# Shaping an antibody against a bacterial sulfur carrier

The target is the sulfur carrier subunit of a bacterial molybdopterin synthase, which supplies sulfur for making the molybdenum cofactor. The site in question spans its amino terminus, neighbouring strands and loops, and a helix.

Target sequence: MMSKIRTTIKFFASMKDAIGERERTVLLPEGSNVDYILKDLKNQYPKLAKMIDCSFIALNEEYALKHTLLKEGDSLAIIPPVSGG

The binder is an antibody Fv, with its heavy chain (HC) and light chain (LC) each numbered sequentially.

Starting design: VH: EVKLQESGGGLVQPGGSMKLSCVASGFSLNFNFISWVRQSPEKGLEWVAEIGGGFPDIATHYAESVKGKFIISRDDSKSRLYLQMNSLRAEDTGIYYCVLQPTLEPDDGYWGQGTSVTVSS VL: DIQLTQSPAFMAASPGEKVTITCSVSSSVSSGFLHWYQQKSETSPKPWIYGTSNLASGVPVRFSGSGSGTSYSLTISSMEAEDAATYYCQQNQYYPITFGGGTKLEIK

Here is the predicted structure of the unmutated complex.
Amino acid sequence: MMSKIRTTIKFFASMKDAIGERERTVLLPEGSNVDYILKDLKNQYPKLAKMIDCSFIALNEEYALKHTLLKEGDSLAIIPPVSGG
Amino acid sequence: EVKLQESGGGLVQPGGSMKLSCVASGFSLNFNFISWVRQSPEKGLEWVAEIGGGFPDIATHYAESVKGKFIISRDDSKSRLYLQMNSLRAEDTGIYYCVLQPTLEPDDGYWGQGTSVTVSS
Amino acid sequence: DIQLTQSPAFMAASPGEKVTITCSVSSSVSSGFLHWYQQKSETSPKPWIYGTSNLASGVPVRFSGSGSGTSYSLTISSMEAEDAATYYCQQNQYYPITFGGGTKLEIK
């Protein structure tokens, strides 16, 4: 029996400003991974693709790789690089 | 404002085929799960199929009673969903609704008005 | 498959009465995936309560929802004539998505 999972996506700094939201809770198929969310965001916001690709990704406040599986109640932070420098 | 509008229902003979359409507006299909649900006096509300998730890995799921007969699909560029129904039988008769599933917060979901499907000789 | 059993299947209530409709779930579900719909004659179901306890847009505050695990309820604190309808519970955590058989609520 497959189920859906809830994931909260948190947007920081220039990502938050560009999207216009601090966070969004989404319902995903079970077996989804971090890359599932990143690909879908790049499809929804094509102009942010480079920013997303360069962002630090944290799952439940720990560094996460694209293939990391999501589970019910997970929190995913998308932290873009600081500008300047 | 969220809206879902079904079309394509009607009368069809047993063994026939029919394609239902659902036009979505007021929201992006990304990160949303949309079901077809049918209603009949005999079985009440019965979930038929669901399509959901994000580009490019869209997932589909079917009720056992329609697996192999029905195909759910979506066209994100047109904000449309479809239900191709094949090998129709009398028990497939009912009102078919396109349903946006609740996302737990803050979205409470939405049901279209329904399209009537009658499978009869 | 997860079966949802609603009780009662039918009831009538006088204006002002407290109404409670229950939804018993054959296997535990997370409260965020248990929902209620209101359906009136010849219309489509309408979202009513989502995630166990959150009122859908436009739903009067006399409605409330509660529960966890295998036992959930919809309560009307004071019945009004416009509340006469059929109420359905749904779980959408596990496939197949399943609905209760409905509770038809009439006004006396």
């Amino acid at each position: 029996m497959m189920s859906k999972i809830r994931t909260t996506i948190k947007f920081f700094a220039s990502m938050k400003d560009a999207i216009g939201e601090r966070e969004r809770t989404v319902l995903l198929p079970e077996g989804s991974n971090v890359d599932y969310i990143l690909k879908d965001l790049k499809n929804q916001y094509p102009k942010l693709a480079k920013m997303i690709d360069c962002s630090f990704i944290a799952l439940n406040e720990e560094y996460a790789l694209k293939h990391t599986l999501l589970k019910e109640g997970d929190s995913l932070a998308i932290i873009p690089p600081v500008s300047g420098g | 404002e969220v809206k879902l509008q079904e079309s394509g229902g009607g009368l069809v003979q047993p063994g026939g085929s029919m394609k239902l359409s659902c036009v979505a507006s007021g929201f992006s299909l990304n990160f949303n799960f949309i079901s077809w649900v049918r209603q009949s006096p005999e079985k009440g509300l019965e979930w038929v199929a669901e399509i959901g998730g994000g580009f490019p890995d869209i997932a589909t799921h079917y009720a056992e009673s329609v697996k192999g007969k029905f195909i759910i699909s979506r066209d994100d560029s047109k904000s449309r969903l479809y239900l191709q129904m094949n090998s129709l039988r009398a028990e497939d008769t009912g009102i078919y609704y396109c349903v946006l599933q609740p996302t737990l917060e803050p979205d409470d979901g939405y049901w279209g008005q329904g399209t009537s499907v009658t499978v009869s000789s | 498959d997860i079966q949802l059993t609603q009780s009662p299947a039918f009831m009538a209530a006088s204006p002002g009465e407290k109404v409670t409709i229950t939804c018993s779930v054959s296997s535990s579900v997370s409260s965020g995936f248990l929902h209620w719909y209101q359906q009136k004659s010849e219309t489509s179901p309408k979202p009513w309560i989502y995630g166990t306890s959150n009122l859908a847009s436009g739903v009067p505050v006399r409605f409330s929802g509660s529960g966890s695990g295998t036992s959930y309820s919809l309560t009307i604190s004071s019945m009004e004539a416009e509340d006469a309808a059929t109420y359905y519970c749904q779980q959408n955590q596990y496939y197949p998505i399943t609905f209760g058989g409905g509770t038809k609520l009439e006004i006396k």

All structures and outcomes here are computed rather than measured, so real binding may differ.

## HC F31R and HC F55H

This candidate seems, in the model, to bind less strongly than the running best, our starting design. Polar side chains displace phenylalanines in the first and second HC binding loops, but neither design has a reliable pose to explain the decline.

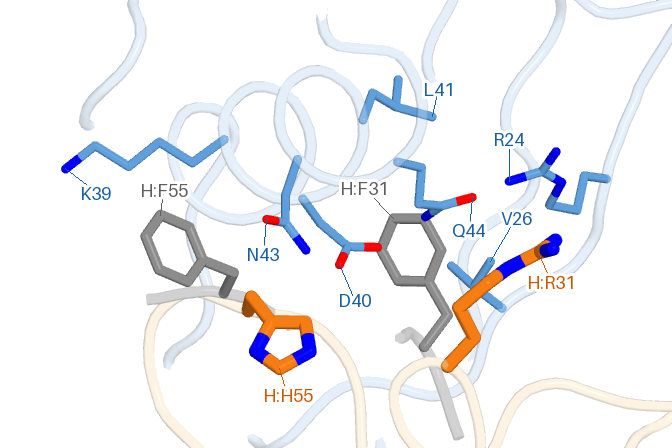
HC F31R and F55H near target Arg24, Asp40 and Gln44, with old side chains gray, new ones orange and target residues blue. In every panel, a dashed line is a polar contact in that particular model; the description keeps to bonds found in a majority of the models.

## HC E50W and HC P56W

The predicted effect on binding, judged against the running best, is a reduction. Two bulky tryptophans enter the second HC loop, and where they meet the target is uncertain.

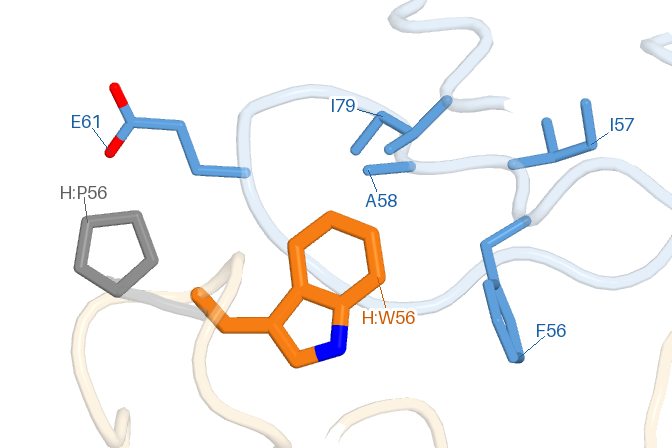
HC P56W near target Phe56, Ile57 and Glu61, with the old binder overlaid on the new pose.

## HC L104P and LC S30R

After these replacements, the binder is expected to hold on more loosely than the running best. Proline constrains the third HC loop and arginine adds charge to the first LC loop, but no trustworthy contacts implicate either.

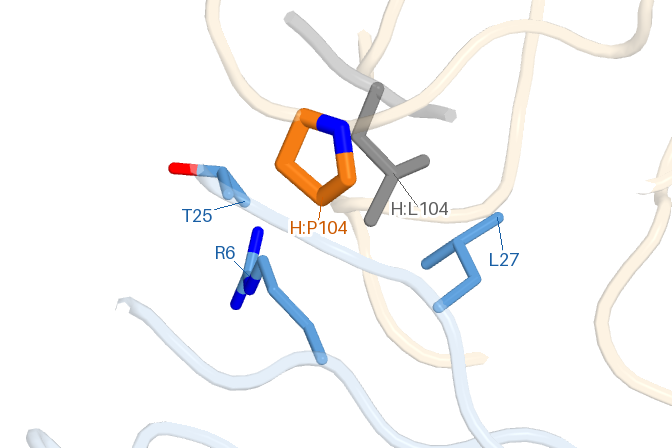
HC L104P near target Arg6, Thr25 and Leu27.

## HC E50K and LC F33I

The computed verdict on this candidate is an impaired binder. It reverses a charge and removes an aromatic ring, while its placement remains unresolved.

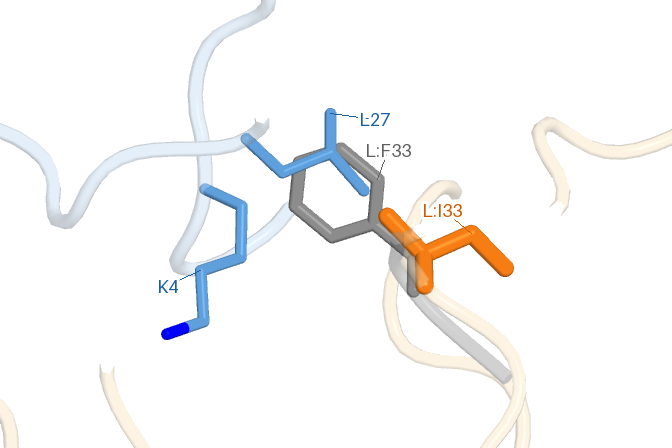
LC F33I near target Lys4 and Leu27, with the old binder overlaid on the new pose.

## HC F31M and HC D57M

There is reason to expect that this pair makes binding neither stronger nor weaker. The flexible methionines do not settle the pose, and the starting design stays.

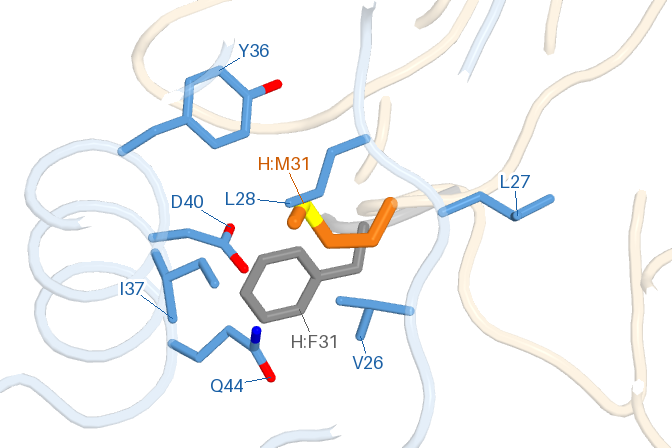
HC F31M near target Leu28, Tyr36 and Asp40.

## HC N30L and HC F31D

This candidate probably binds worse, according to the prediction. The first HC loop gains a leucine and trades a ring for an acid, with no dependable interface to interpret.

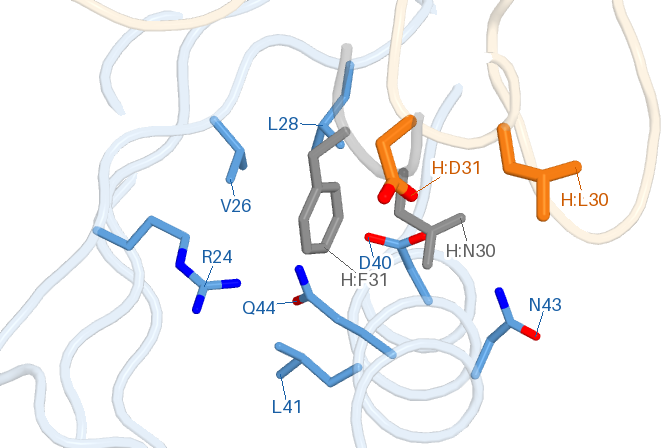
HC N30L and F31D near target Arg24, Asp40 and Asn43.

## HC S28A and HC E50D

Modelled binding seems weaker than that of the running best. The replacements remove only a hydroxyl and shorten an acid, and the uncertain pose offers no explanation.

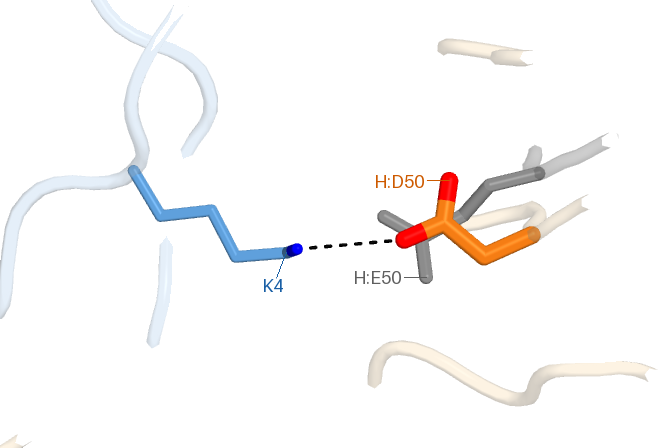
HC E50D beside target Lys4.

## HC F55I and LC Y94V

Against the running best, still the starting design, the expected effect is reduced binding. Both aromatics become smaller, branched side chains, again without a credible pose.

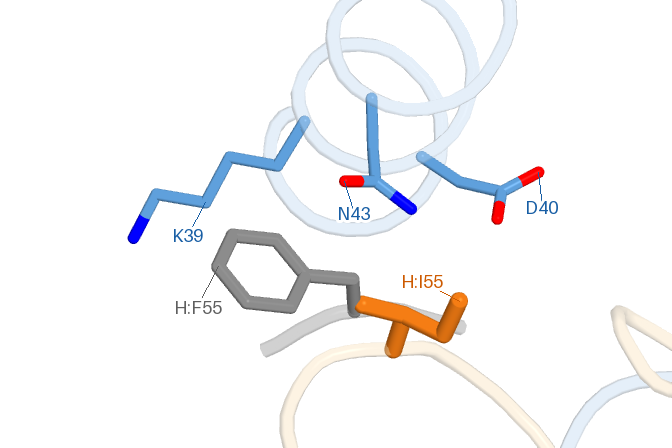
HC F55I near target Lys39, Asp40 and Asn43.

## HC E105Q and LC N92D

With this pair, the binder is predicted to hold on far more tightly, and it becomes the running best. A defined pose emerges: LC Asp92, in the third LC loop, hydrogen bonds through its backbone to target Ser3, while HC Gln105 only grazes target Arg24, Gln44 and Tyr45.

In effect, a negative charge moves from HC to LC. That may suit the target strand bearing the positive Lys4 and Arg6, though neither replacement is tested alone.

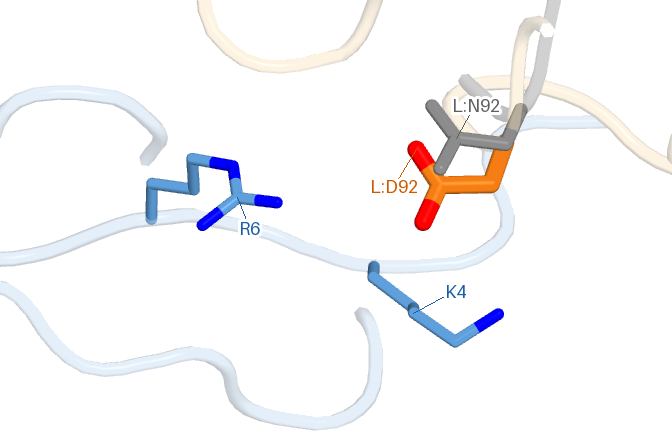
LC N92D near target Lys4 and Arg6.

## HC G109I and LC H35Q

The modelled verdict is a greatly improved binder, and both replacements carry forward. The contacts do not explain why. HC position 109 has no persistent target contact as glycine or isoleucine, and LC Gln35 gives up the histidine's faint touch on target Arg6. HC Gly53 even loses a backbone hydrogen bond to target Tyr36. An indirect effect on loop shape is possible.

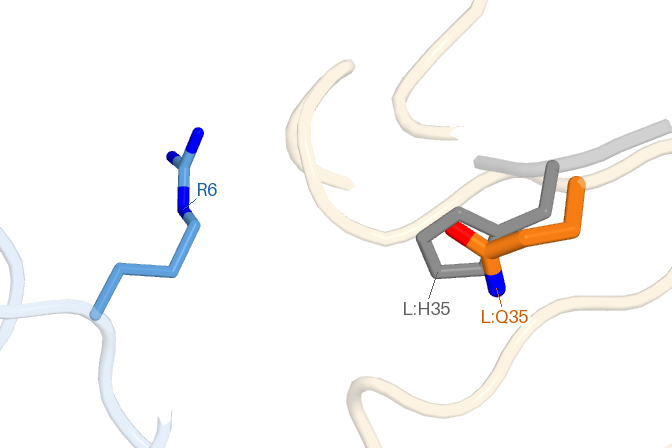
LC H35Q with target Arg6.

## HC F31G and HC F55P

There is reason to expect much weaker binding from this candidate. In the running best, HC Phe31 rests against Tyr36, Lys39, Asp40 and Asn43 of the target helix, its backbone hydrogen bonded to Tyr36. HC Phe55 also leans on target Tyr36 and Lys39.

Glycine scarcely reaches the helix, proline makes no lasting contact, and LC Tyr95 stops packing against target Met1. Stripping both rings from the helix is a plausible cause.

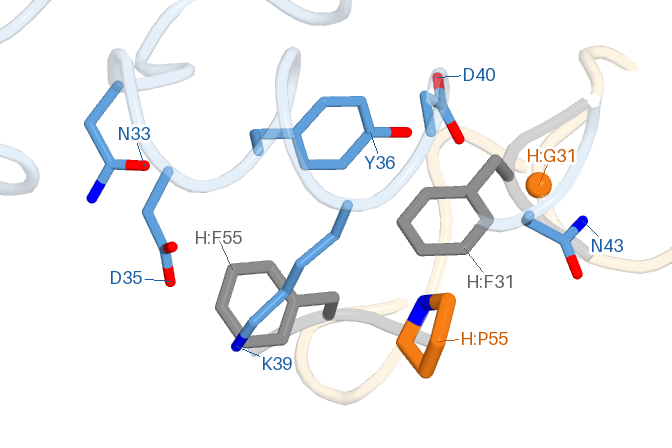
HC F31G and F55P near target Tyr36, Lys39, Asp40 and Asn43.

## HC F31L and HC P106F

This candidate probably binds far worse, by the model's account. HC Leu31 still meets target Asp40 and Asn43 but loses Tyr36 and Lys39. HC Phe106 adds target Thr25 to the proline's contacts with Val26 and Leu27.

Nearby, HC Thr103 no longer packs against target Leu27, and HC Gln105 loses a hydrogen bond to target Gln44. Poorer helix coverage and a disturbed third HC loop may both contribute.

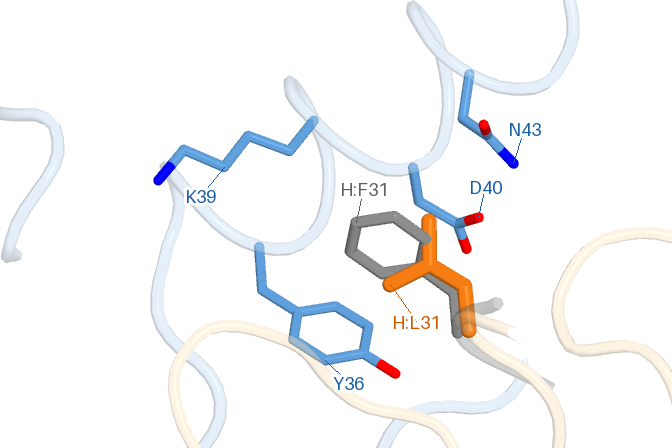
HC F31L with target Tyr36, Lys39, Asp40 and Asn43.

## HC F31L and LC Q93W

Predicted binding seems far weaker than that of the running best. LC Trp93 keeps the glutamine's backbone hydrogen bonds to target Ser3 and adds packing against Met2 and Glu72. However, HC Leu31 again loses target Tyr36 and Lys39.

Also gone are HC Thr103's packing against target Leu27, HC Leu104's backbone bond to target Arg24, and LC Tyr95's packing against target Met1. Two large declines make F31L the shared suspect, though it is never isolated.

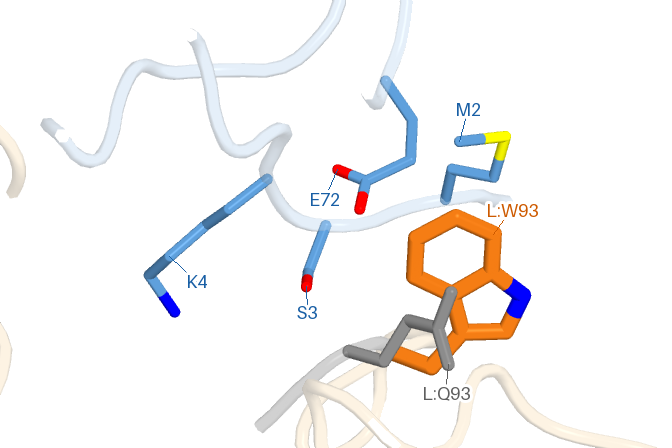
LC Q93W near target Met2, Ser3 and Glu72.

## HC T103G and LC S30Y

The computed effect, relative to the running best, is a reduction in binding. HC Gly103 retains the backbone pairing with target Leu27 but lacks threonine's packing there and its hydrogen bond to target Asp40.

LC Tyr30 lies against target Met2 and Glu72, where serine only brushed Glu72. HC Gly53 regains its bond to target Tyr36, and LC Gln93 meets target Met2. These gains may be outweighed by the missing hydroxyl or a floppier loop.

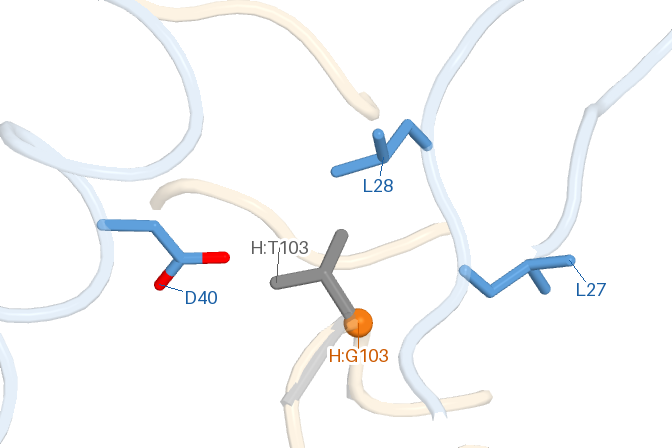
HC T103G near target Leu27, Leu28 and Asp40.

## HC G52V and HC T103S

After these replacements, the binder is expected to grip more tightly, making this the new running best. HC Val52 reaches target Pro29, whereas glycine had no stable contact. HC Ser103 sheds threonine's packing but keeps the bonds to target Leu27 and Asp40, adding a side-chain hydrogen bond to the Leu27 backbone.

Elsewhere, HC Asn30 hydrogen bonds to target Asn43, HC Asp57 rests against target Tyr36, and LC Asp92 forms a salt bridge with target Lys4. Filling a hydrophobic gap and keeping a small hydroxyl could both help.

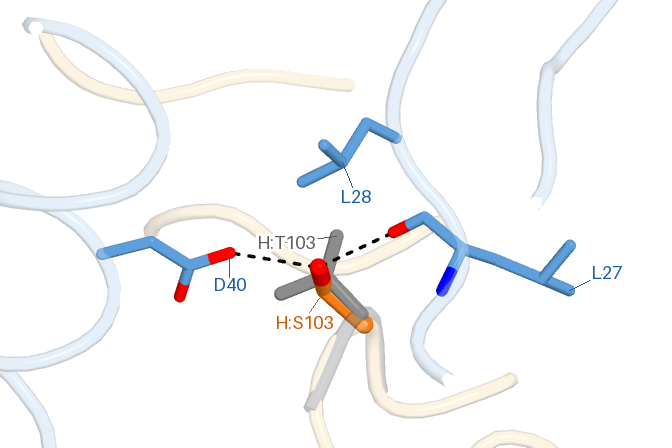
HC T103S near target Leu27, Leu28 and Asp40.

## HC Q101H and HC L104K

The predicted verdict here is an impaired binder. HC His101 contacts target Leu27 as glutamine did. HC Lys104 forms a salt bridge with target Asp40 and lies along Arg24 and Gln44, but abandons leucine's packing with Val26 and Leu41 and its backbone bond to Arg24.

The HC gains contacts with target Thr25, Tyr36 and Lys39, yet loses bonds from its Asn30, Glu50 and Ser103 to target Asn43, Lys4 and Asp40, respectively. Lysine may suit this partly hydrophobic patch poorly and compete with HC Ser103 for the acid.

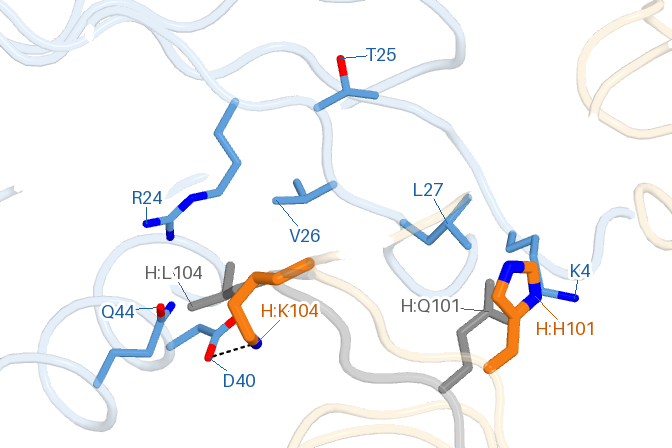
HC Q101H and L104K near target Arg24, Val26, Leu27 and Asp40.

## HC P56D and LC Q93R

There is reason to expect about the same binding, so the running best stays. HC Asp56 just reaches target Lys39, where proline had no regular contact. LC Arg93 keeps the backbone bonds to target Ser3 and adds packing with Met2, a bond to the Lys4 backbone and a salt bridge with Glu72.

Meanwhile, LC Asp92 loses its salt bridge with target Lys4, and LC Tyr95 its packing against target Met1. The gains and losses may cancel.

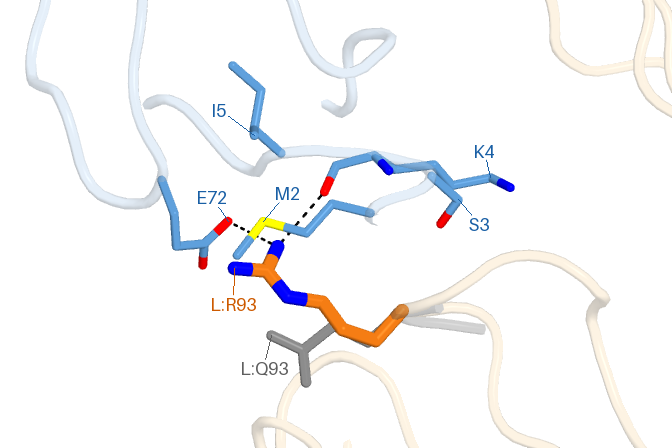
LC Q93R near target Met2, Ser3, Lys4 and Glu72.

## What this target wants from a binder

The overall best carries HC G52V, T103S, E105Q and G109I with LC H35Q and N92D. It has a confidently modelled interface and is predicted to bind far better than the start.

Final design: VH: EVKLQESGGGLVQPGGSMKLSCVASGFSLNFNFISWVRQSPEKGLEWVAEIVGGFPDIATHYAESVKGKFIISRDDSKSRLYLQMNSLRAEDTGIYYCVLQPSLQPDDIYWGQGTSVTVSS VL: DIQLTQSPAFMAASPGEKVTITCSVSSSVSSGFLQWYQQKSETSPKPWIYGTSNLASGVPVRFSGSGSGTSYSLTISSMEAEDAATYYCQQDQYYPITFGGGTKLEIK

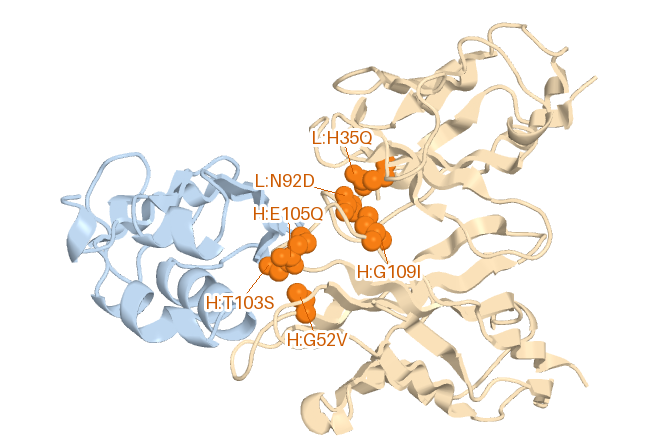
The final complex, with the target pale blue, the binder pale orange and side chains changed from the start as orange spheres.

The predictions favor a third HC loop that bridges the target's strand and helix. That means a small hydroxyl at HC 103 for target Leu27 and Asp40, leucine at HC 104 for target Val26 and Leu41, a neutral amide at HC 105 for target Gln44, and proline at HC 106 against the strand.

Around it, they favor aromatic HC Phe31 on the helix, Phe33 of both chains against target Leu27, and compact, hydrophobic HC Val52 by target Pro29. Acidic HC Glu50 and LC Asp92 pair with target Lys4, while the LC Gln93 backbone and aromatic LC Tyr94 and Tyr95 hold the target's amino terminus. HC Ile109 and LC Gln35 are favored together despite making no steady target contact.

Since replacements come in pairs, individual lessons remain inferences. Still, the predictions argue against shrinking HC 31, removing the hydroxyl at HC 103, or trading hydrophobic packing for charge at HC 104.